Target, a winged helix-turn-helix transcriptional regulator from Cerasicoccus (possibly one domain): MEQAARSAPPPITIDPLQEQCGVRAALDVVRGRWKPFIMYELHMRRCRYSELQAAIPQVSAQALTKQLRELEHDGVVKRTVIDDSPVRVVYELTEFGWTLGDILDRLEEWGNDFLKRRNPGHQSQVCE

Starting antibody Fv: VH: QVQLQQPGAELVKPGASVKLSCKASGYDITYYDMHWVKQRPGRGLEWIGRIFPANGKTAYNEKFKSKATLTVDKPSSTAYMALSSLTSADSAVYYCARDYGFYNPAIAYWGQGTTLTVSS VL: QAVVTQESALTTSPGETVTLTCRSSTGPVTDSGSANWVQEKPDHLFTGLIGGGNKRLPGVPARFSGSLIGDKAALTITGGQTEDEAIYFCALRIGRLTVFGGGTKLTVL

A model of the two together, with the target as the first chain:
């Protein structure tokens, strides 16, 4: 009763069902400290694990492995074993993963606009 | 509407240098890569290089590393390609082209090209 | 230096399906992200058609599609039209660089 008598409504809490809305689901797929960097590299070419690590030198092996597994679980990235001598493992975007490209490019544009409004000296960047 | 404006023609003498311009409108030039491409009759297209205007980072075709220099003037929204030590082999049409996106790489929006004639 | 090879010329008729191919001297084209396709129409009018992941760029008719066929990148025009008469270039990303093919002149009779 005390809460119902207040003049302002309580802040909207995130209901577990609301976490399944389409916008939230999309954000959850691409949200990760390194996932935008991984996806940028894979949009350029398929990569071995070592190539991703070299392209993202700040990422730990544990974090890179975890985020690749999450992207694989979400159906965005596939891991392919190439039976060469020696055996090679490569990561590449799935067909579904490629459909995120437009979304990520629009987020880059919006994000650069946002950062320029906060900091007029901001230089545009890509996640590389 | 993305537009890339290039001068129609340039006439220069052998041994000289030239700076070809590409003025971008309809978007912020600092947001996407700019490619430069050479076309000679019967020789198809040759990719010269690309520049990311926000930070000036470039990549060049090895054939053009000592010939071409890519730059950007951010205030005028203009990309430039300087060509040095010109010879008749440099006579060609030169295009600038904007990449579509970093997560959708494509050489998508093209200027009309500048016809460079190197002649005494 | 890598060499990218395309058919020099192909002829088709309105309503027919035609496939243009693009091969790399450095090995098989197996990465759907590596190929770009560009159309040149008369008077140096260049238009991007297909980007990485075989994405059809905005405004490009649905009859244009990109794919990998065998060890090559391919551009298929399903139900070609007379306005599709043009020169088609592929560009392959090889490492950090881009290499254009020699272009295919498509004639529609």
């Amino acid at each position: 009763m005390e809460q119902a008598a207040r003049s302002a409504p309580p802040p909207i809490t995130i209901d577990p069902l609301q976490e399944q809305c389409g916008v939230r689901a999309a954000l959850d797929v691409v949200r990760g400290r390194w996932k935008p960097f991984i996806m940028y590299e894979l949009h350029m070419r398929r990569c071995r694990y070592s190539e991703l690590q070299a392209a993202i030198p700040q990422v730990s092996a544990q974090a890179l492995t975890k985020q690749l597994r999450e992207l694989e679980h979400d159906g965005v990235v596939k891991r392919t074993v190439i039976d060469d001598s020696p055996v090679r493992v490569v990561y590449e975007l799935t067909e579904f993963g490629w459909t995120l490209g437009d979304i990520l490019d629009r987020l880059e544009e919006w994000g650069n606009d946002f950062l320029k409004r906060r900091n007029p000296g901001h230089q545009s960047q890509v996640c590389e | 509407q993305v537009q890339l404006q290039q001068p129609g023609a340039e006439l220069v003498k052998p041994g000289a240098s030239v700076k070809l311009s590409c003025k971008a409108s309809g978007y912020d030039i600092t947001y996407y890569d700019m490619h430069w491409v050479k076309q000679r009759p019967g020789r198809g297209l040759e990719w010269i290089g690309r520049i990311f205007p926000a930070n000036g980072k470039t990549a060049y075709n090895e054939k053009f590393k000592s010939k071409a220099t890519l730059t950007v003037d951010k205030p005028s929204s203009t990309a430039y390609m300087a060509l040095s030590s010109l010879t008749s082999a440099d006579s060609a049409v030169y295009y600038c082209a904007r990449d579509y996106g970093f997560y959708n790489p494509a050489i998508a929006y093209w200027g009309q090209g500048t016809t460079l004639t190197v002649s005494s | 230096q890598a060499v990218v090879t395309q058919e020099s010329a192909l002829t088709t008729s309105p309503g027919e399906t035609v496939t243009l191919t693009c091969r790399s001297s450095t090995g098989p084209v197996t990465d759907s992200g590596s190929a770009n396709w560009v159309q040149e129409k008369p008077d140096h009018l260049f238009t991007g058609l297909i980007g990485g992941g075989n994405k059809r760029l905005p405004g490009v008719p649905a009859r244009f599609s990109g794919s990998l066929i065998g060890d090559k990148a391919a551009l298929t025009i399903t139900g070609g039209q007379t306005e599709d008469e043009a020169i088609y270039f592929c560009a392959l990303r090889i490492g950090r660089l881009t290499v254009f093919g020699g272009g295919t002149k498509l004639t529609v009779l």

The site comprised helical stretches within target P36–M44 and W98–K116, loop residues R45, R46 and Q123–E128, and strand residue R88. Numbering is sequential along each chain; antibody residues are marked heavy or light, and unmarked residues are the target's. All structures were modeled, so every binding effect is a prediction rather than a measurement.

Round 1 combined heavy N55->E, Y100->V and Y103->I. Heavy N55 had no steady contact, heavy Y100 grazed D102 and R106, and heavy Y103 lay against M39, Y40, H43, G101, L104 and D105, hydrogen-bonding to the P36 backbone. The edits rendered the binder far less sticky in prediction. No reliable pose emerged, possibly because isoleucine lacks tyrosine's reach and hydroxyl.

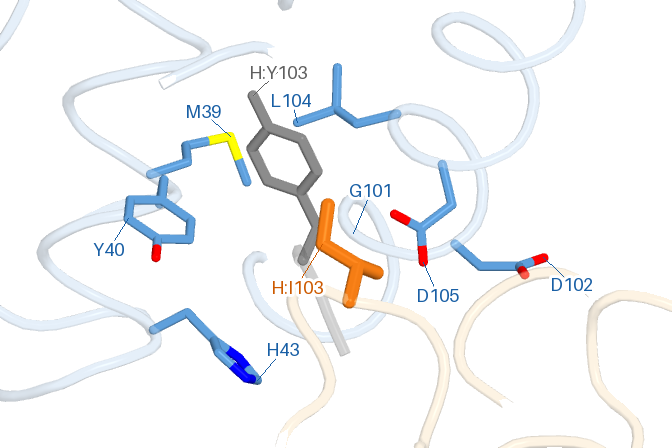
Heavy Y103->I near M39, Y40 and H43, with the old side chain gray, the new orange and target residues blue. Dashes in these pictures mark polar contacts in a single prediction; the text goes by what most predictions agree on, which may be fewer bonds.

Round 2 paired heavy Y103->K with heavy Y31->D, whose tyrosine had packed on E109, N112, D113 and S124 and hydrogen-bonded to D113. For predicted binding, the pair was very harmful. The pose became uncertain; lysine may have suited the partly nonpolar pocket poorly.

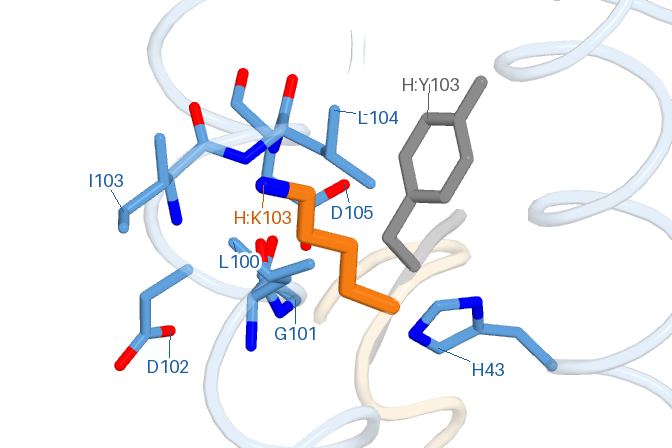
Heavy Y103->K, overlaid on the earlier pose, near H43, L104 and D105.

Round 3 made heavy F102->V, heavy Y103->E and light R93->K. The phenylalanine had rested on Y40 and V126, its backbone bonded to D105, while the arginine bonded to the M44 backbone. These edits greatly hindered modeled binding. No dependable pose remained, perhaps because glutamate put negative charge beside D105.

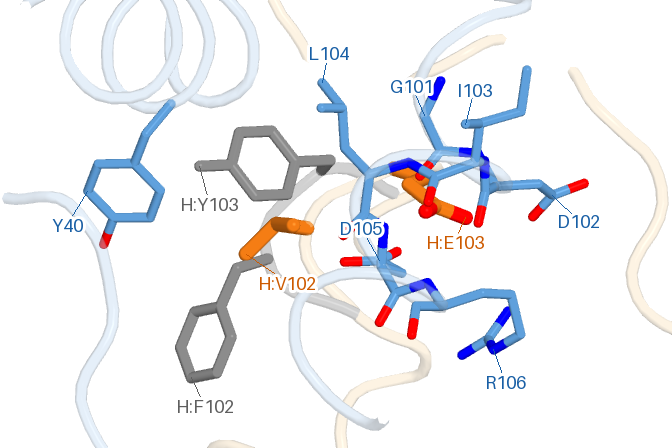
Heavy Y103->E and F102->V, overlaid on the earlier pose, near Y40 and D105.

Round 4 tried heavy F102->V with heavy T30->A and light D31->S. The threonine had hydrogen-bonded to S124, and the aspartate had contacted R45 and R46. Afterward, the binder showed a loss in predicted affinity relative to the current lead, still the starting design. Valine kept phenylalanine's contacts, so the likelier costs were the lost contacts with S124, R45 and R46, and heavy Y31's separation from D113.

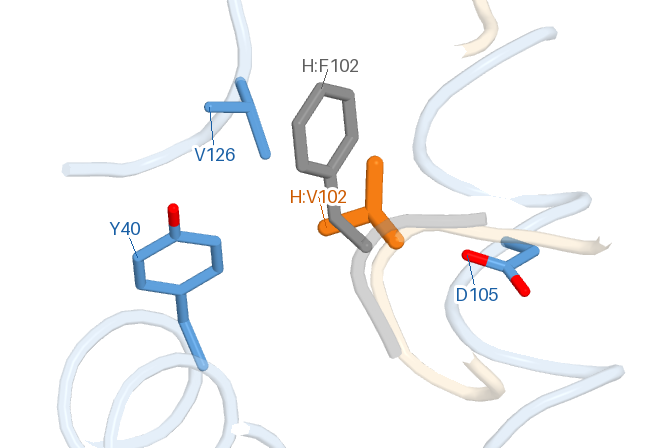
Heavy F102->V beside Y40, D105 and V126.

Round 5 combined heavy F102->Y, light G33->D and light K55->Y. The glycine had skimmed H43 and W98, and the lysine had formed a salt bridge with D102. The modeled binder became much less sticky. Without a trustworthy pose the cause was unclear, though giving up the salt bridge was a candidate.

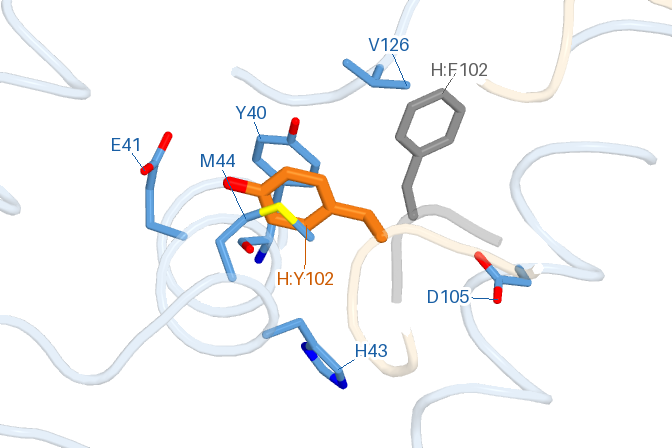
Heavy F102->Y, overlaid on the earlier pose, near Y40, D105 and V126.

Round 6 made heavy Y31->N and F102->S, replacing the rings beside D113 and Y40, respectively. For predicted binding, this was beneficial, and the variant became the current lead. Asparagine hydrogen-bonded to S124; serine retained the Y40 and D105 contacts and added a hydrogen bond to E108. Small polar groups apparently suited this acidic helix, although neither edit was tested alone.

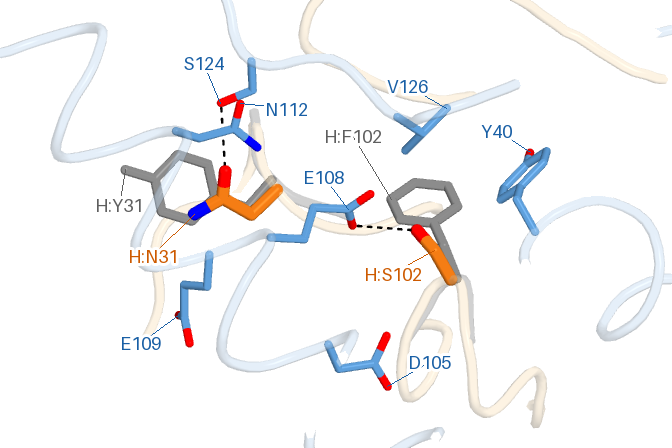
Heavy Y31->N and F102->S among Y40, D105, E108 and S124.

Round 7 introduced heavy T30->D and P105->V. The threonine had hydrogen-bonded to K116 and S124, and the proline had packed on H43. The pair hindered computed binding. Both replacements made only glancing contact and heavy F52 left S124, suggesting a looser fit.

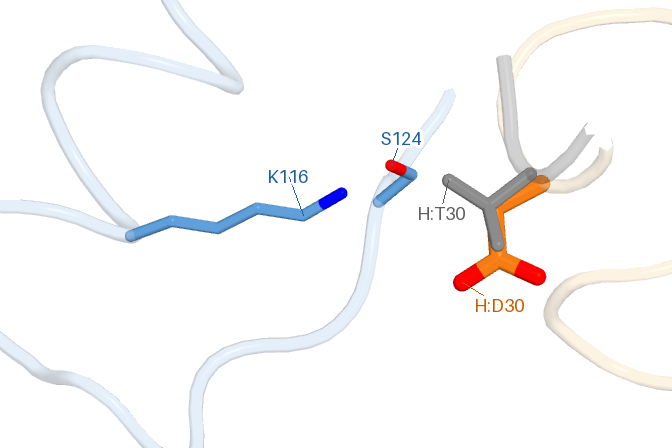
Heavy T30->D beside K116 and S124.

Round 8 made light T30->A and R96->K. The threonine had hydrogen-bonded to R46; the arginine had bridged to E41 and touched M44, but sat near the like-charged R45. The binder showed a predicted affinity gain over the current lead and replaced it. Alanine packed on R46, lysine made no steady contact, and light D31 gained salt bridges with R46 and R88. Those bridges, with less repulsion from R45, plausibly explained the gain.

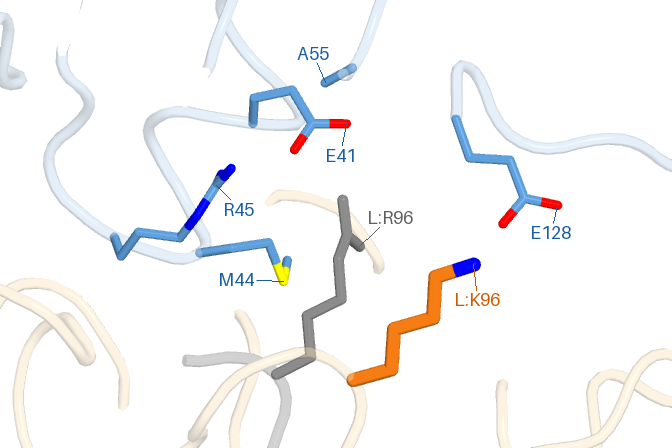
Light R96->K near E41, M44 and R45.

Round 9 tested light A30->E and G52->L, where alanine had packed on R46 and glycine had brushed W98. The edits left the binder far less sticky in the model. Glutamate formed a salt bridge with R46 and leucine packed on M44 and W98, so the contacts did not explain the drop.

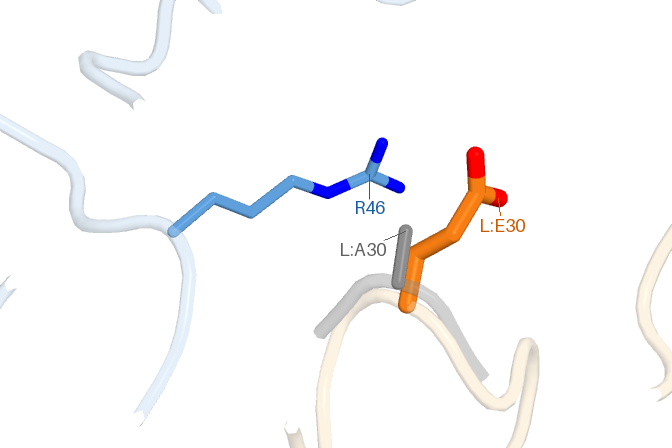
Light A30->E beside R46.

Round 10 combined heavy N31->D and G101->L. The asparagine had bonded to S124, and the glycine had lightly touched D105. For modeled binding, the combination was harmful. Aspartate bridged to K116 but lay near D113, leucine pressed on D105 and E109, and heavy Y103 lost its backbone bond to H43. Charge repulsion or crowding may have been responsible.

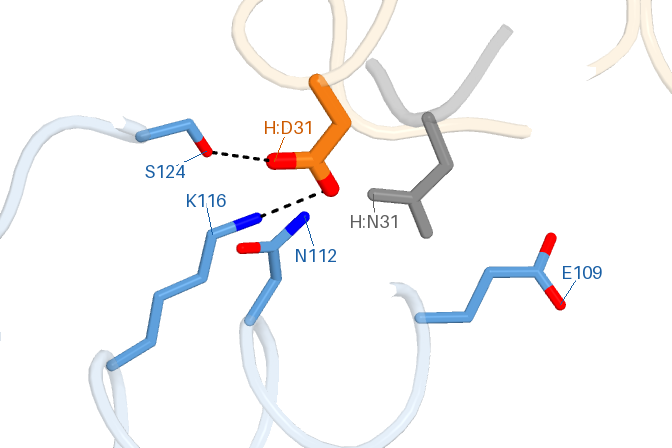
Heavy N31->D among E109, N112, K116 and S124.

Round 11 made heavy Y32->V, D33->H and A54->G. The tyrosine had hydrogen-bonded to R106 and E109, the aspartate had no steady partner, and the alanine had packed on S124. The set helped predicted binding and was carried forward. Valine and glycine made little contact, but histidine packed on V126, heavy N55 bonded to Q125, and heavy N31 switched from S124 to E109. This rearrangement apparently outweighed the losses, which included heavy D28's salt bridge with K116.

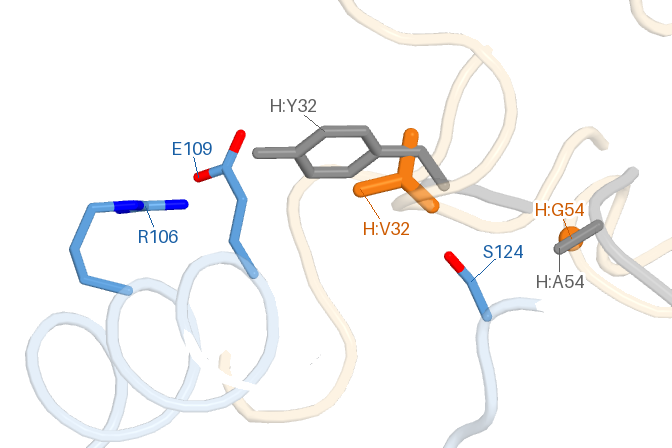
Heavy A54->G and Y32->V near R106, E109 and S124.

Round 12 tried light P28->L and R93->I. The proline had grazed R46 and R88, and the arginine now packed on M44. Predicted affinity was roughly at parity with the current lead, which was retained. Leucine stayed peripheral and isoleucine also packed on M44, suggesting that this contact needed no charge.

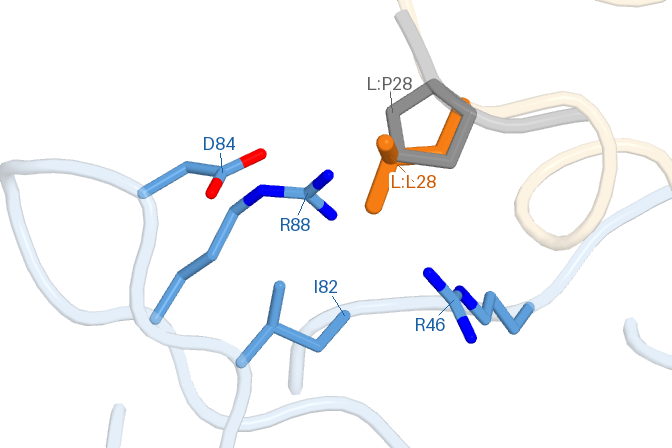
Light P28->L near R46, I82, D84 and R88.

Round 13 paired heavy Y103->S with light G33->E. The tyrosine had occupied its pocket by M39 and L104, and the glycine had skirted R45 and R46. The edits rendered the modeled binder much less sticky. No credible pose was found; serine probably left the pocket empty, though glutamate may also have contributed.

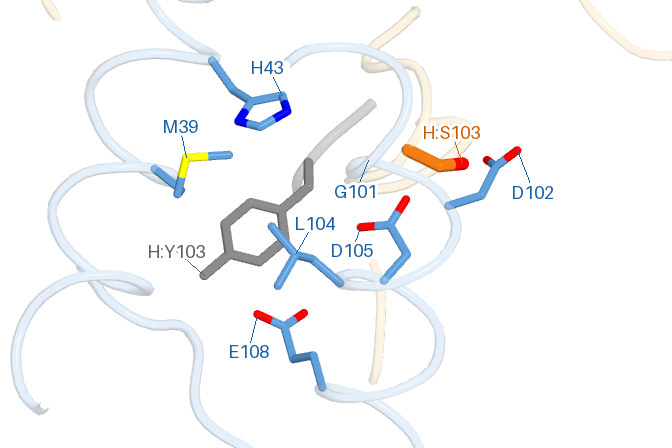
Heavy Y103->S, overlaid on the earlier pose, near M39, H43 and L104.

Round 14 combined heavy H33->K, heavy G101->N and light G52->V. The histidine had packed on V126, and the glycines had grazed D105 and W98, respectively. For computed binding, this was harmful. Lysine reached Y40 and E128, while asparagine and valine packed on the glycines' former neighbors, but heavy S102, Y103 and N104 each lost contact with a partner. Added bulk may have displaced their loop.

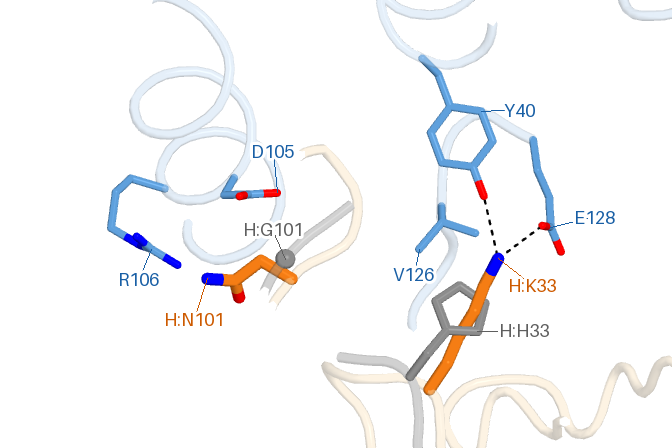
Heavy H33->K and G101->N near Y40, D105, V126 and E128.

The best design came from round 11 and was predicted to bind far better than the start. It carried heavy Y31->N, Y32->V, D33->H, A54->G and F102->S, with light T30->A and R96->K.

Final sequence: VH: QVQLQQPGAELVKPGASVKLSCKASGYDITNVHMHWVKQRPGRGLEWIGRIFPGNGKTAYNEKFKSKATLTVDKPSSTAYMALSSLTSADSAVYYCARDYGSYNPAIAYWGQGTTLTVSS VL: QAVVTQESALTTSPGETVTLTCRSSTGPVADSGSANWVQEKPDHLFTGLIGGGNKRLPGVPARFSGSLIGDKAALTITGGQTEDEAIYFCALRIGKLTVFGGGTKLTVL

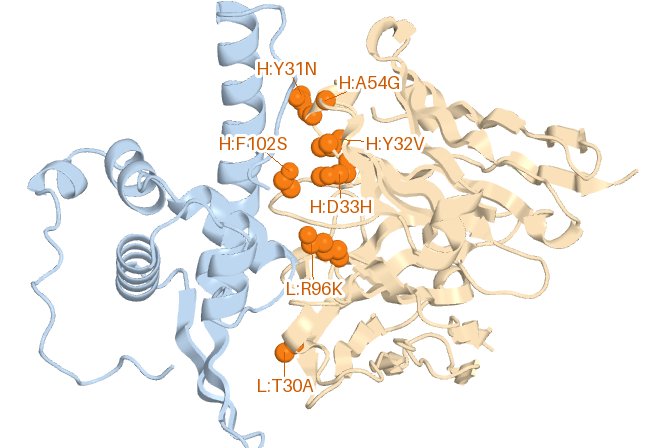
The final complex, with the target pale blue, the binder pale orange and side chains differing from the start as orange spheres.

The predictions favored an interface centered on the third heavy loop: tyrosine at heavy 103 between the target's helices, flanked by small polar heavy S102 and N104 bonding to the acidic face at D102, D105 and E108. Around it, they favored neutral hydrogen-bonding groups at heavy 30 and 31, rings at heavy 33 and 52 against V126, and complementary charges: light D31 with R46 and R88, light K55 with D102, and heavy K57 with E128. They disfavored replacing heavy Y103, enlarging the glycines at heavy 101, light 33 and light 52, and placing aspartate at heavy 30 or 31, although each of these was tested only alongside other edits.